Student: A tryptophan in this nanobody's CDR3 reaches into a cluster of hydrophobic side chains on the target, a stress-response A/B barrel domain-containing protein from Dikarya.

The target sequence is: MSILHIVMFQFKPSISTTQIHNICTNMLSLSQKCLHPESQQPYVKSYGGGKDTSPEGLQGGLTHAFISEFQSEEDRTYYLQRDPAHLAFVASLDGVVEQVRVMDFESGKF

The starting nanobody is: QVQLVESGGGLVQVGGSLRLSCVVSGSEYSYTTMGWYRQAPGKRREMVADILYDGGADYAGSVKGRFTISRDNAKKTSYLQMNNVKPEDTGVYYCRLKGWLSYWGQGTQVTVSS

Predicted structure:
Amino acid sequence: MSILHIVMFQFKPSISTTQIHNICTNMLSLSQKCLHPESQQPYVKSYGGGKDTSPEGLQGGLTHAFISEFQSEEDRTYYLQRDPAHLAFVASLDGVVEQVRVMDFESGKF
Amino acid sequence: QVQLVESGGGLVQVGGSLRLSCVVSGSEYSYTTMGWYRQAPGKRREMVADILYDGGADYAGSVKGRFTISRDNAKKTSYLQMNNVKPEDTGVYYCRLKGWLSYWGQGTQVTVSS
């Protein structure tokens, strides 16, 4: 059963628009750069990401959101704990992020 | 709020051993990498060891074979076992939590004396 993975960021005020664009591009690239340890094939599906445009004012300061999908808990565990592309991306965010929210769910499970 | 509190620093004789601990309080511990860094007077802060959430560890060349990093995820704690210490190991040791956000402790002093 697949797992949807939502990550939302607020960037620190010192981070330029160009830096934010590069970070977002790198986040999206993880779907191509993250390779399964046995098959060496992409295993993380991206449904895209972007800057918030909601008019409701309920963002809580978060400005960008990204949606990914794992086919299993095992894939998610590898992604979070071991995947060198993912770990390198997370390390590149040192000093960049003001706040983050993450939610994972299986569609239709309440 | 996330806080990292180091302990276990102090005076140790050359060739001796010391164990540092770092306890994380707050909600951002899971799936993080924990690290130990050190800074000698007048030097830049340098990586000593990192440990992944599942226990995979990496070490600076200067401490390989002498230091061991470990973690207890149930206690949200990282340990640095320092064996066969040398005068070069003197400095302030900082714990680091590396995730989507990064956090540092305030440091614990280790002084190696002859």

What surrounds that tryptophan, and what else forms the interface?

Tutor: Numbering sequentially along each chain, without an antibody scheme, it is binder Trp100, and it lies against target Val7, Phe9, Met27, Phe89, Val90, Leu93 and Val100. Binder Leu101 extends that patch, and binder Arg96 pairs with target Asp94. CDR1 and CDR2 meet a helical stretch of the target at Leu80, Gln81 and Arg82. All structures and binding changes here are computed predictions, not observations.

Student: The starting design is our running best. Y31L replaces the CDR1 tyrosine that rests on target Leu80 and Gln81. Does it weaken or strengthen the association?

Tutor: It is predicted to weaken it. The mutant has no reliable modelled placement, so its contacts are unknown. Leucine keeps hydrophobic character, which suggests that tyrosine's flat ring or hydroxyl supplies something more.

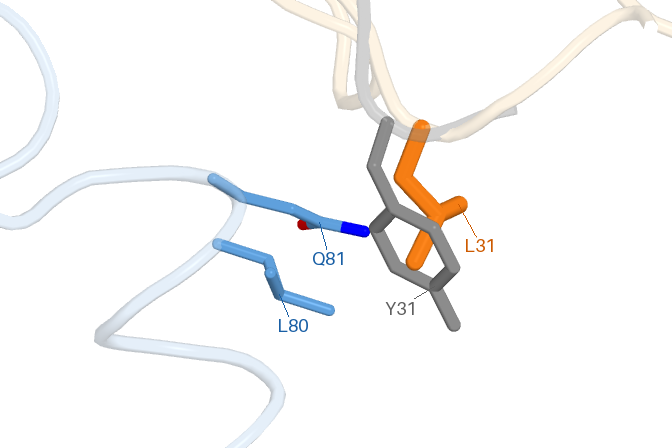
Y31L beside target Leu80 and Gln81, with the old side chain gray, the new one orange and target residues blue. The close-ups each come from a single predicted structure, whose polar contacts are dashed; a bond that most other predictions lack is treated as absent in the text.

Student: L101Y changes the CDR3 leucine touching target Val97 and Val100. Is this a better binder than the running best?

Tutor: No, it is predicted to be poorer. No clear binding geometry emerges, but a larger ring with a polar tip may fit those valines less well than leucine does.

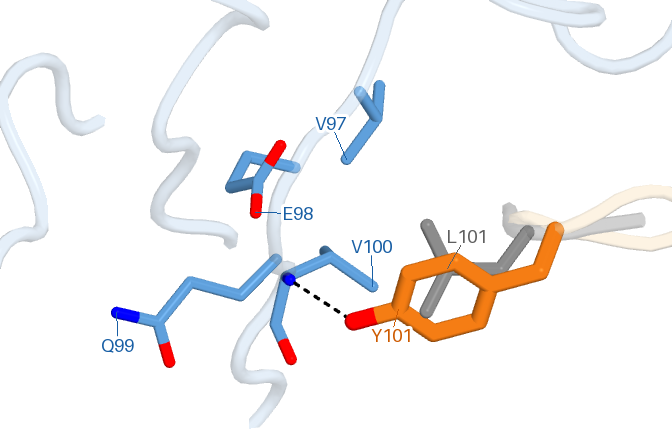
L101Y with target Val97, Glu98, Gln99 and Val100.

Student: Take Y31S, G56N and R96W together. Binder Tyr31 contacts target Leu80 and Gln81, Gly56 grazes target Arg82, and Arg96 forms the salt bridge to target Asp94. True or false: this mutant binds less tightly than the running best.

Tutor: True, as predicted, and its position on the target is uncertain. Serine removes the ring and tryptophan cannot form the salt bridge. Either could matter, but the changes cannot be separated.

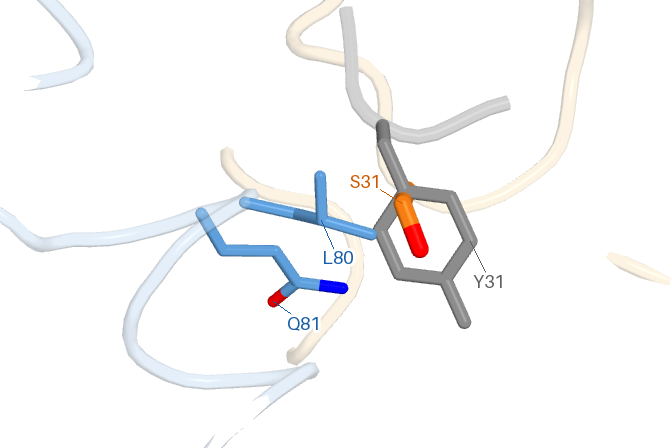
Y31S near target Leu80 and Gln81.

Student: Y31I, R96N and G99V alter that same tyrosine and arginine, plus a CDR3 glycine just brushing target Val90. Is the association weaker or stronger?

Tutor: The computed association is weaker, with no dependable pose. Losing the ring or the positive charge may be responsible, and valine could also restrict a loop shape that glycine allows.

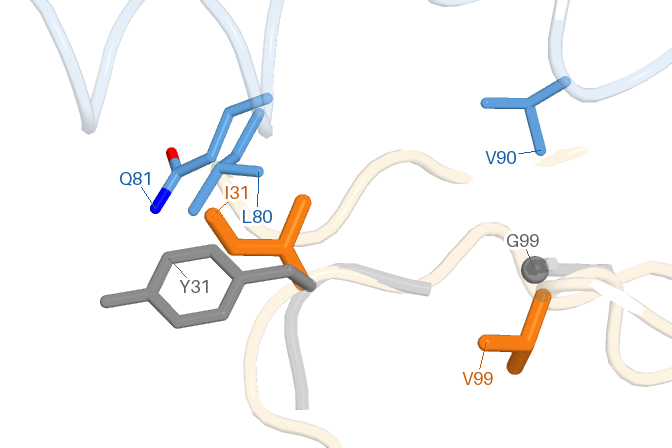
Y31I and G99V, laid onto the earlier design's pose, with target Leu80, Gln81 and Val90.

Student: What about D54N, R96N and S102G? Binder Asp54 lies against target Gln81 and pairs with Arg82, while binder Arg96 pairs with target Asp94, which binder Ser102 lightly touches. Does this beat the running best?

Tutor: No, it is expected to bind more poorly. Its contacts cannot be read reliably, but both asparagines remove a charge used in a salt bridge, so lost electrostatic attraction is plausible.

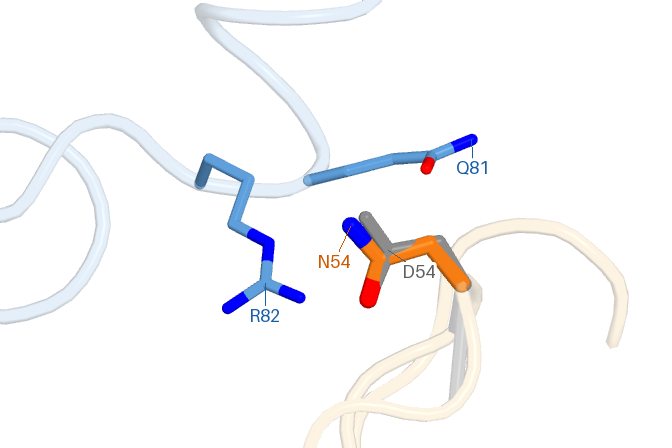
D54N, laid onto the earlier design's pose, with target Gln81 and Arg82.

Student: K98R changes a CDR3 lysine that has no lasting target contact. True or false: the mutant binds less tightly.

Tutor: False; it is predicted to bind more tightly, and K98R joins the running best. Arg98 now rests on target Ala91. The charge is unchanged, so arginine's longer reach and broad guanidinium group probably help it meet the helix.

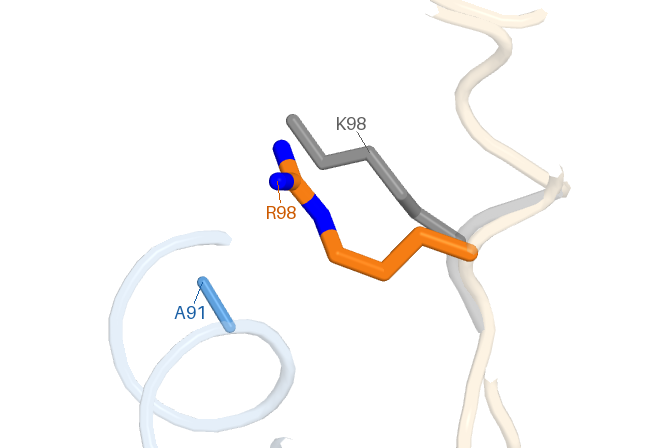
K98R beside target Ala91.

Student: Y31W enlarges the binder ring lying on target Leu80 and Gln81. Does that weaken or strengthen the association?

Tutor: It weakens the predicted association. Trp31 keeps those neighbours and also reaches target Thr77, so the contacts alone don't explain the loss. Perhaps the bulkier ring sits less comfortably on this helix.

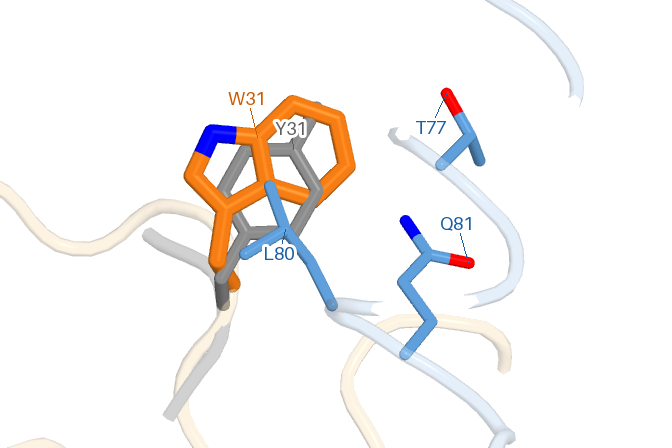
Y31W with target Thr77, Leu80 and Gln81.

Student: Consider S30Q, L52A and W100Y. Binder Ser30 has no stable contact, Leu52 now touches target Arg82 and Leu87, and Trp100 occupies the hydrophobic cluster. Is this a better binder?

Tutor: No, the prediction is for a poorer one, without a trustworthy pose. Alanine and tyrosine both offer less nonpolar surface than the residues they replace, which may loosen the packing, though no single change can be blamed.

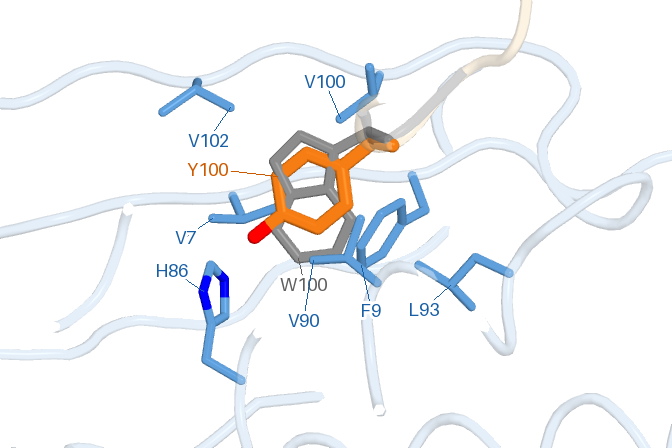
W100Y among target residues including Val7, Phe9, Val90 and Leu93.

Student: Y31K, D54K and R98Q replace the tyrosine on target Leu80 and Gln81, the aspartate paired with target Arg82, and the arginine on target Ala91. True or false: binding is less tight.

Tutor: True, and by a large predicted margin. The mutant cannot be placed with confidence. Lys54 might repel target Arg82, while the other changes give up a ring and an arginine that earlier mutants favor.

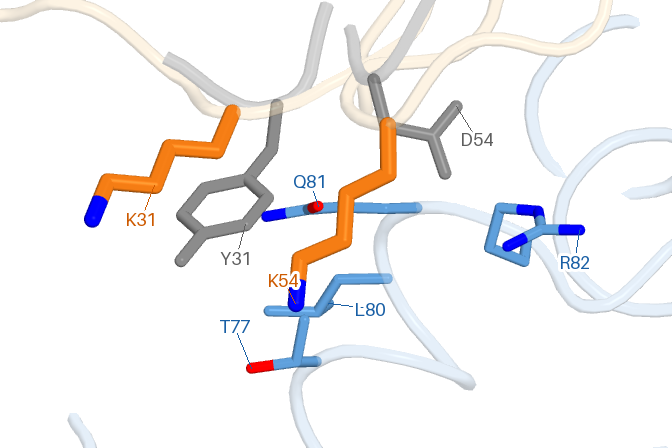
Y31K and D54K with target Thr77, Leu80, Gln81 and Arg82.

Student: R96K swaps the binder arginine that forms the salt bridge to target Asp94. Is the association weakened or strengthened?

Tutor: It is strengthened in the prediction, so the running best now carries R96K and K98R. Lys96 keeps the salt bridge, and binder Trp100 gains contact with target His86. The slimmer cation may let CDR3 settle more snugly.

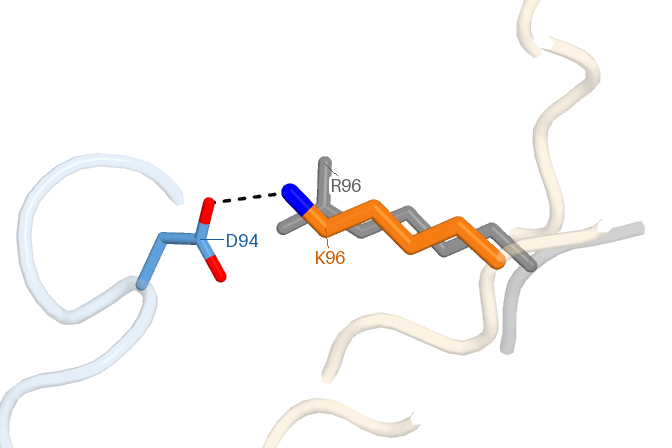
R96K beside target Asp94.

Student: On this background, Y31W again replaces the tyrosine against target Leu80 and Gln81. Is it better than the running best?

Tutor: No, its computed binding is far poorer. Trp31 again adds target Thr77, but binder Leu52 loses target Arg82 and binder Trp100 loses target His86. Accommodating the larger ring may shift the nanobody at the expense of packing elsewhere.

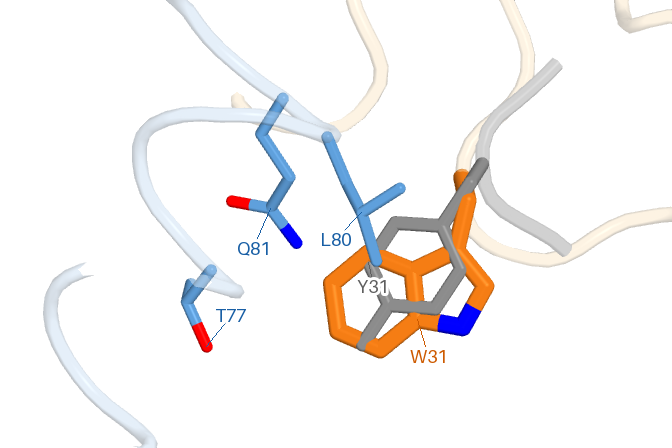
Y31W alongside target Thr77, Leu80 and Gln81.

Student: D54P, K96R and W100L alter the binder's salt bridge partners for target Arg82 and Asp94, and its tryptophan in the cluster. True or false: this mutant holds less tightly.

Tutor: True; predicted binding is much weaker, and no convincing pose appears. Proline removes a charge, K96R undoes a favorable change, and leucine probably fills the cluster incompletely. Their separate shares are unknown.

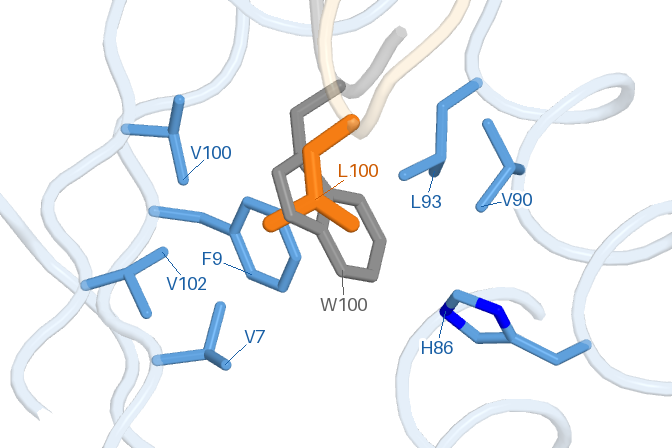
W100L among target residues including Phe9, His86, Val90 and Leu93.

Student: G56T, K96R and W100Y change the glycine grazing target Arg82, the lysine paired with target Asp94, and that same tryptophan. Which way does the association move?

Tutor: It is modelled as weaker. Thr56 still only skims target Arg82, and Arg96 keeps the salt bridge. Tyr100 stays in the cluster but misses target Met27, His86 and Phe89. Binder Leu52 also leaves target Arg82, and binder Ser102 loses a hydrogen bond to target Asp94. The smaller ring probably contributes, though reversing R96K may too.

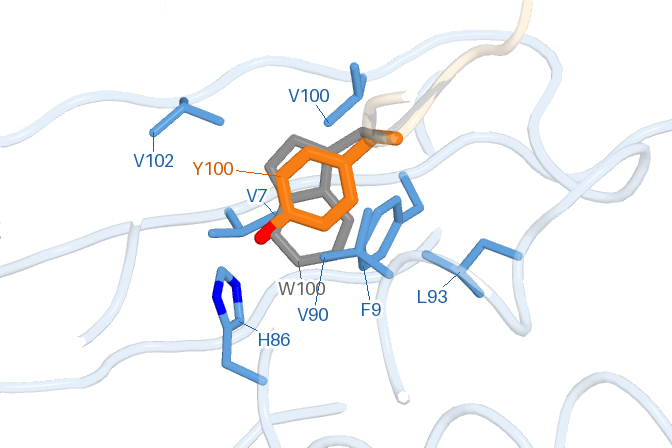
W100Y with target residues including Val7, Phe9, His86 and Val100.

Student: Y53P replaces a CDR2 tyrosine that by now only brushes target Gln81. Does it make a better binder?

Tutor: No, it is predicted to be far poorer. Pro53 lies against target Gln81 and Leu87, and binder Ser30 gains a backbone hydrogen bond to Gln81, while binder Leu52 loses target Arg82. Those contacts don't account for so large a drop. Proline's rigid backbone may suit the loop poorly with its present neighbours.

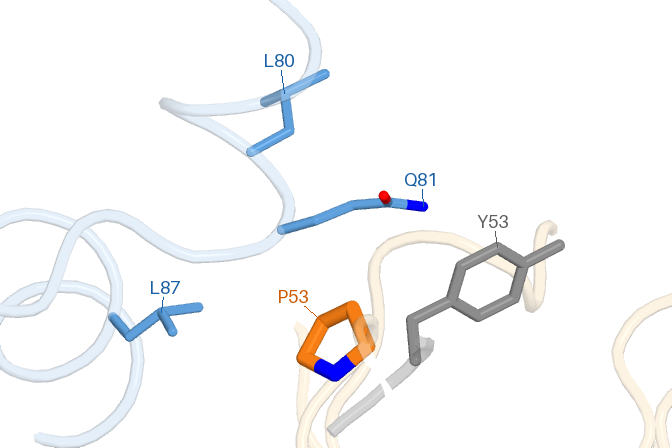
Y53P with target Leu80, Gln81 and Leu87.

Student: Now take S30T, Y53P and D54H. Binder Ser30 has no steady contact, Tyr53 brushes target Gln81, and Asp54 lies against target Arg82 in a salt bridge. True or false: this binds less tightly than the running best.

Tutor: False; it is expected to bind more tightly, and all three changes are carried forward. Thr30 grazes target Gln81, and Pro53 meets target Gln81 and Leu87. His54 gives up the salt bridge but lies against target Arg82 and hydrogen bonds to the Gln81 backbone. Binder Arg98 gains target Asp94, while binder Leu52 loses Arg82. Since Y53P alone fares badly, its context evidently matters. Histidine may suit the proline-shaped loop, but its effect cannot be separated from that of S30T.

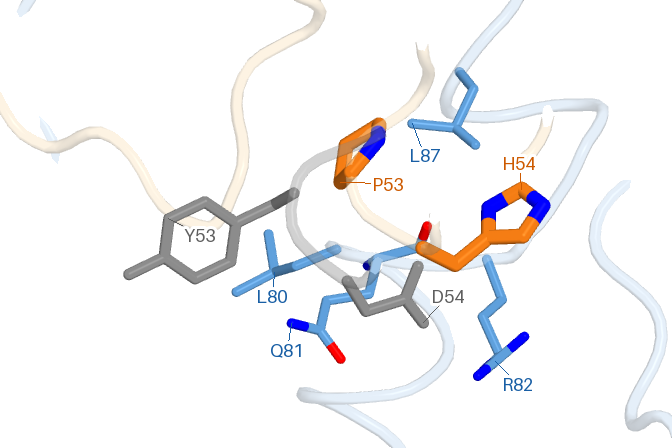
D54H and Y53P with target Leu80, Gln81, Arg82 and Leu87.

Student: Y31D puts aspartate in place of the tyrosine on target Leu80 and Gln81. Does it weaken or strengthen the association?

Tutor: It greatly weakens the predicted association and leaves the pose unresolved. A short, charged side chain is probably a poor substitute for a ring covering target Leu80.

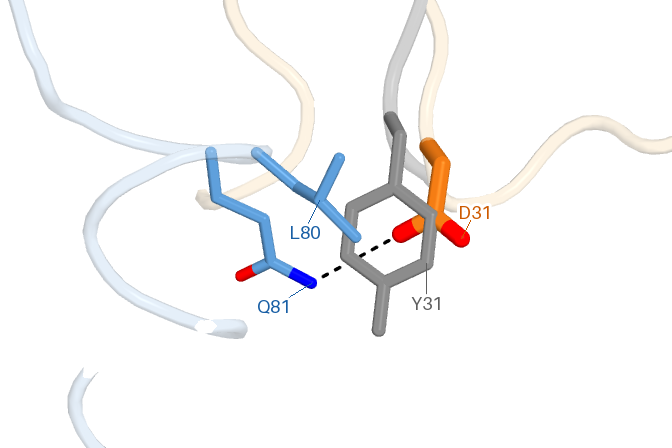
Y31D near target Leu80 and Gln81.

Student: Which design is best overall?

Tutor: The one carrying S30T, Y53P, D54H, R96K and K98R. It is predicted to bind far better than the start, with moderate confidence in its modelled interface.

Its sequence is: QVQLVESGGGLVQVGGSLRLSCVVSGSEYTYTTMGWYRQAPGKRREMVADILPHGGADYAGSVKGRFTISRDNAKKTSYLQMNNVKPEDTGVYYCKLRGWLSYWGQGTQVTVSS

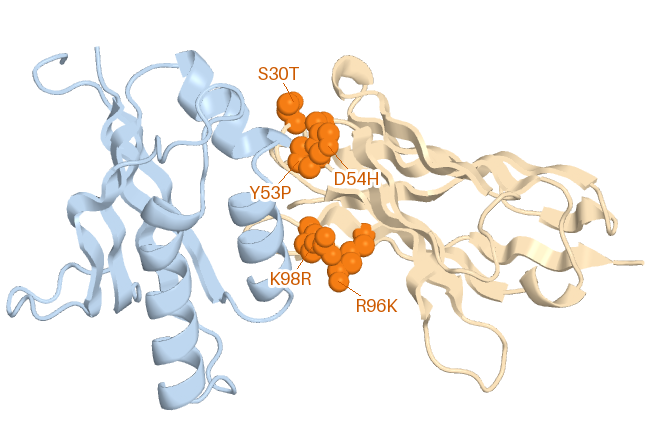
The whole final complex, with the target pale blue, the binder pale orange and side chains that differ from the start as orange spheres.

Student: So what does this target want from a binder?

Tutor: The predictions favor tryptophan at binder position 100, filling the cluster around target Phe9, Met27 and Phe89, with leucine rather than tyrosine at 101. Smaller residues at 100 fare worse, although they only appear alongside other changes. Near target Asp94, the predictions favor a positive charge at binder 96, lysine over arginine, and an arginine at 98 that reaches target Ala91.

On the target helix at Leu80 and Gln81, they favor binder Tyr31, apparently for its size and shape, since leucine, aspartate and tryptophan each lower predicted binding on their own. In CDR2, they favor Pro53 with His54 against target Gln81, Arg82 and Leu87, as a set that includes Thr30 in CDR1. They argue against introducing that proline alone, against combinations that remove the charge facing target Asp94, and against adding bulk merely to reach another contact.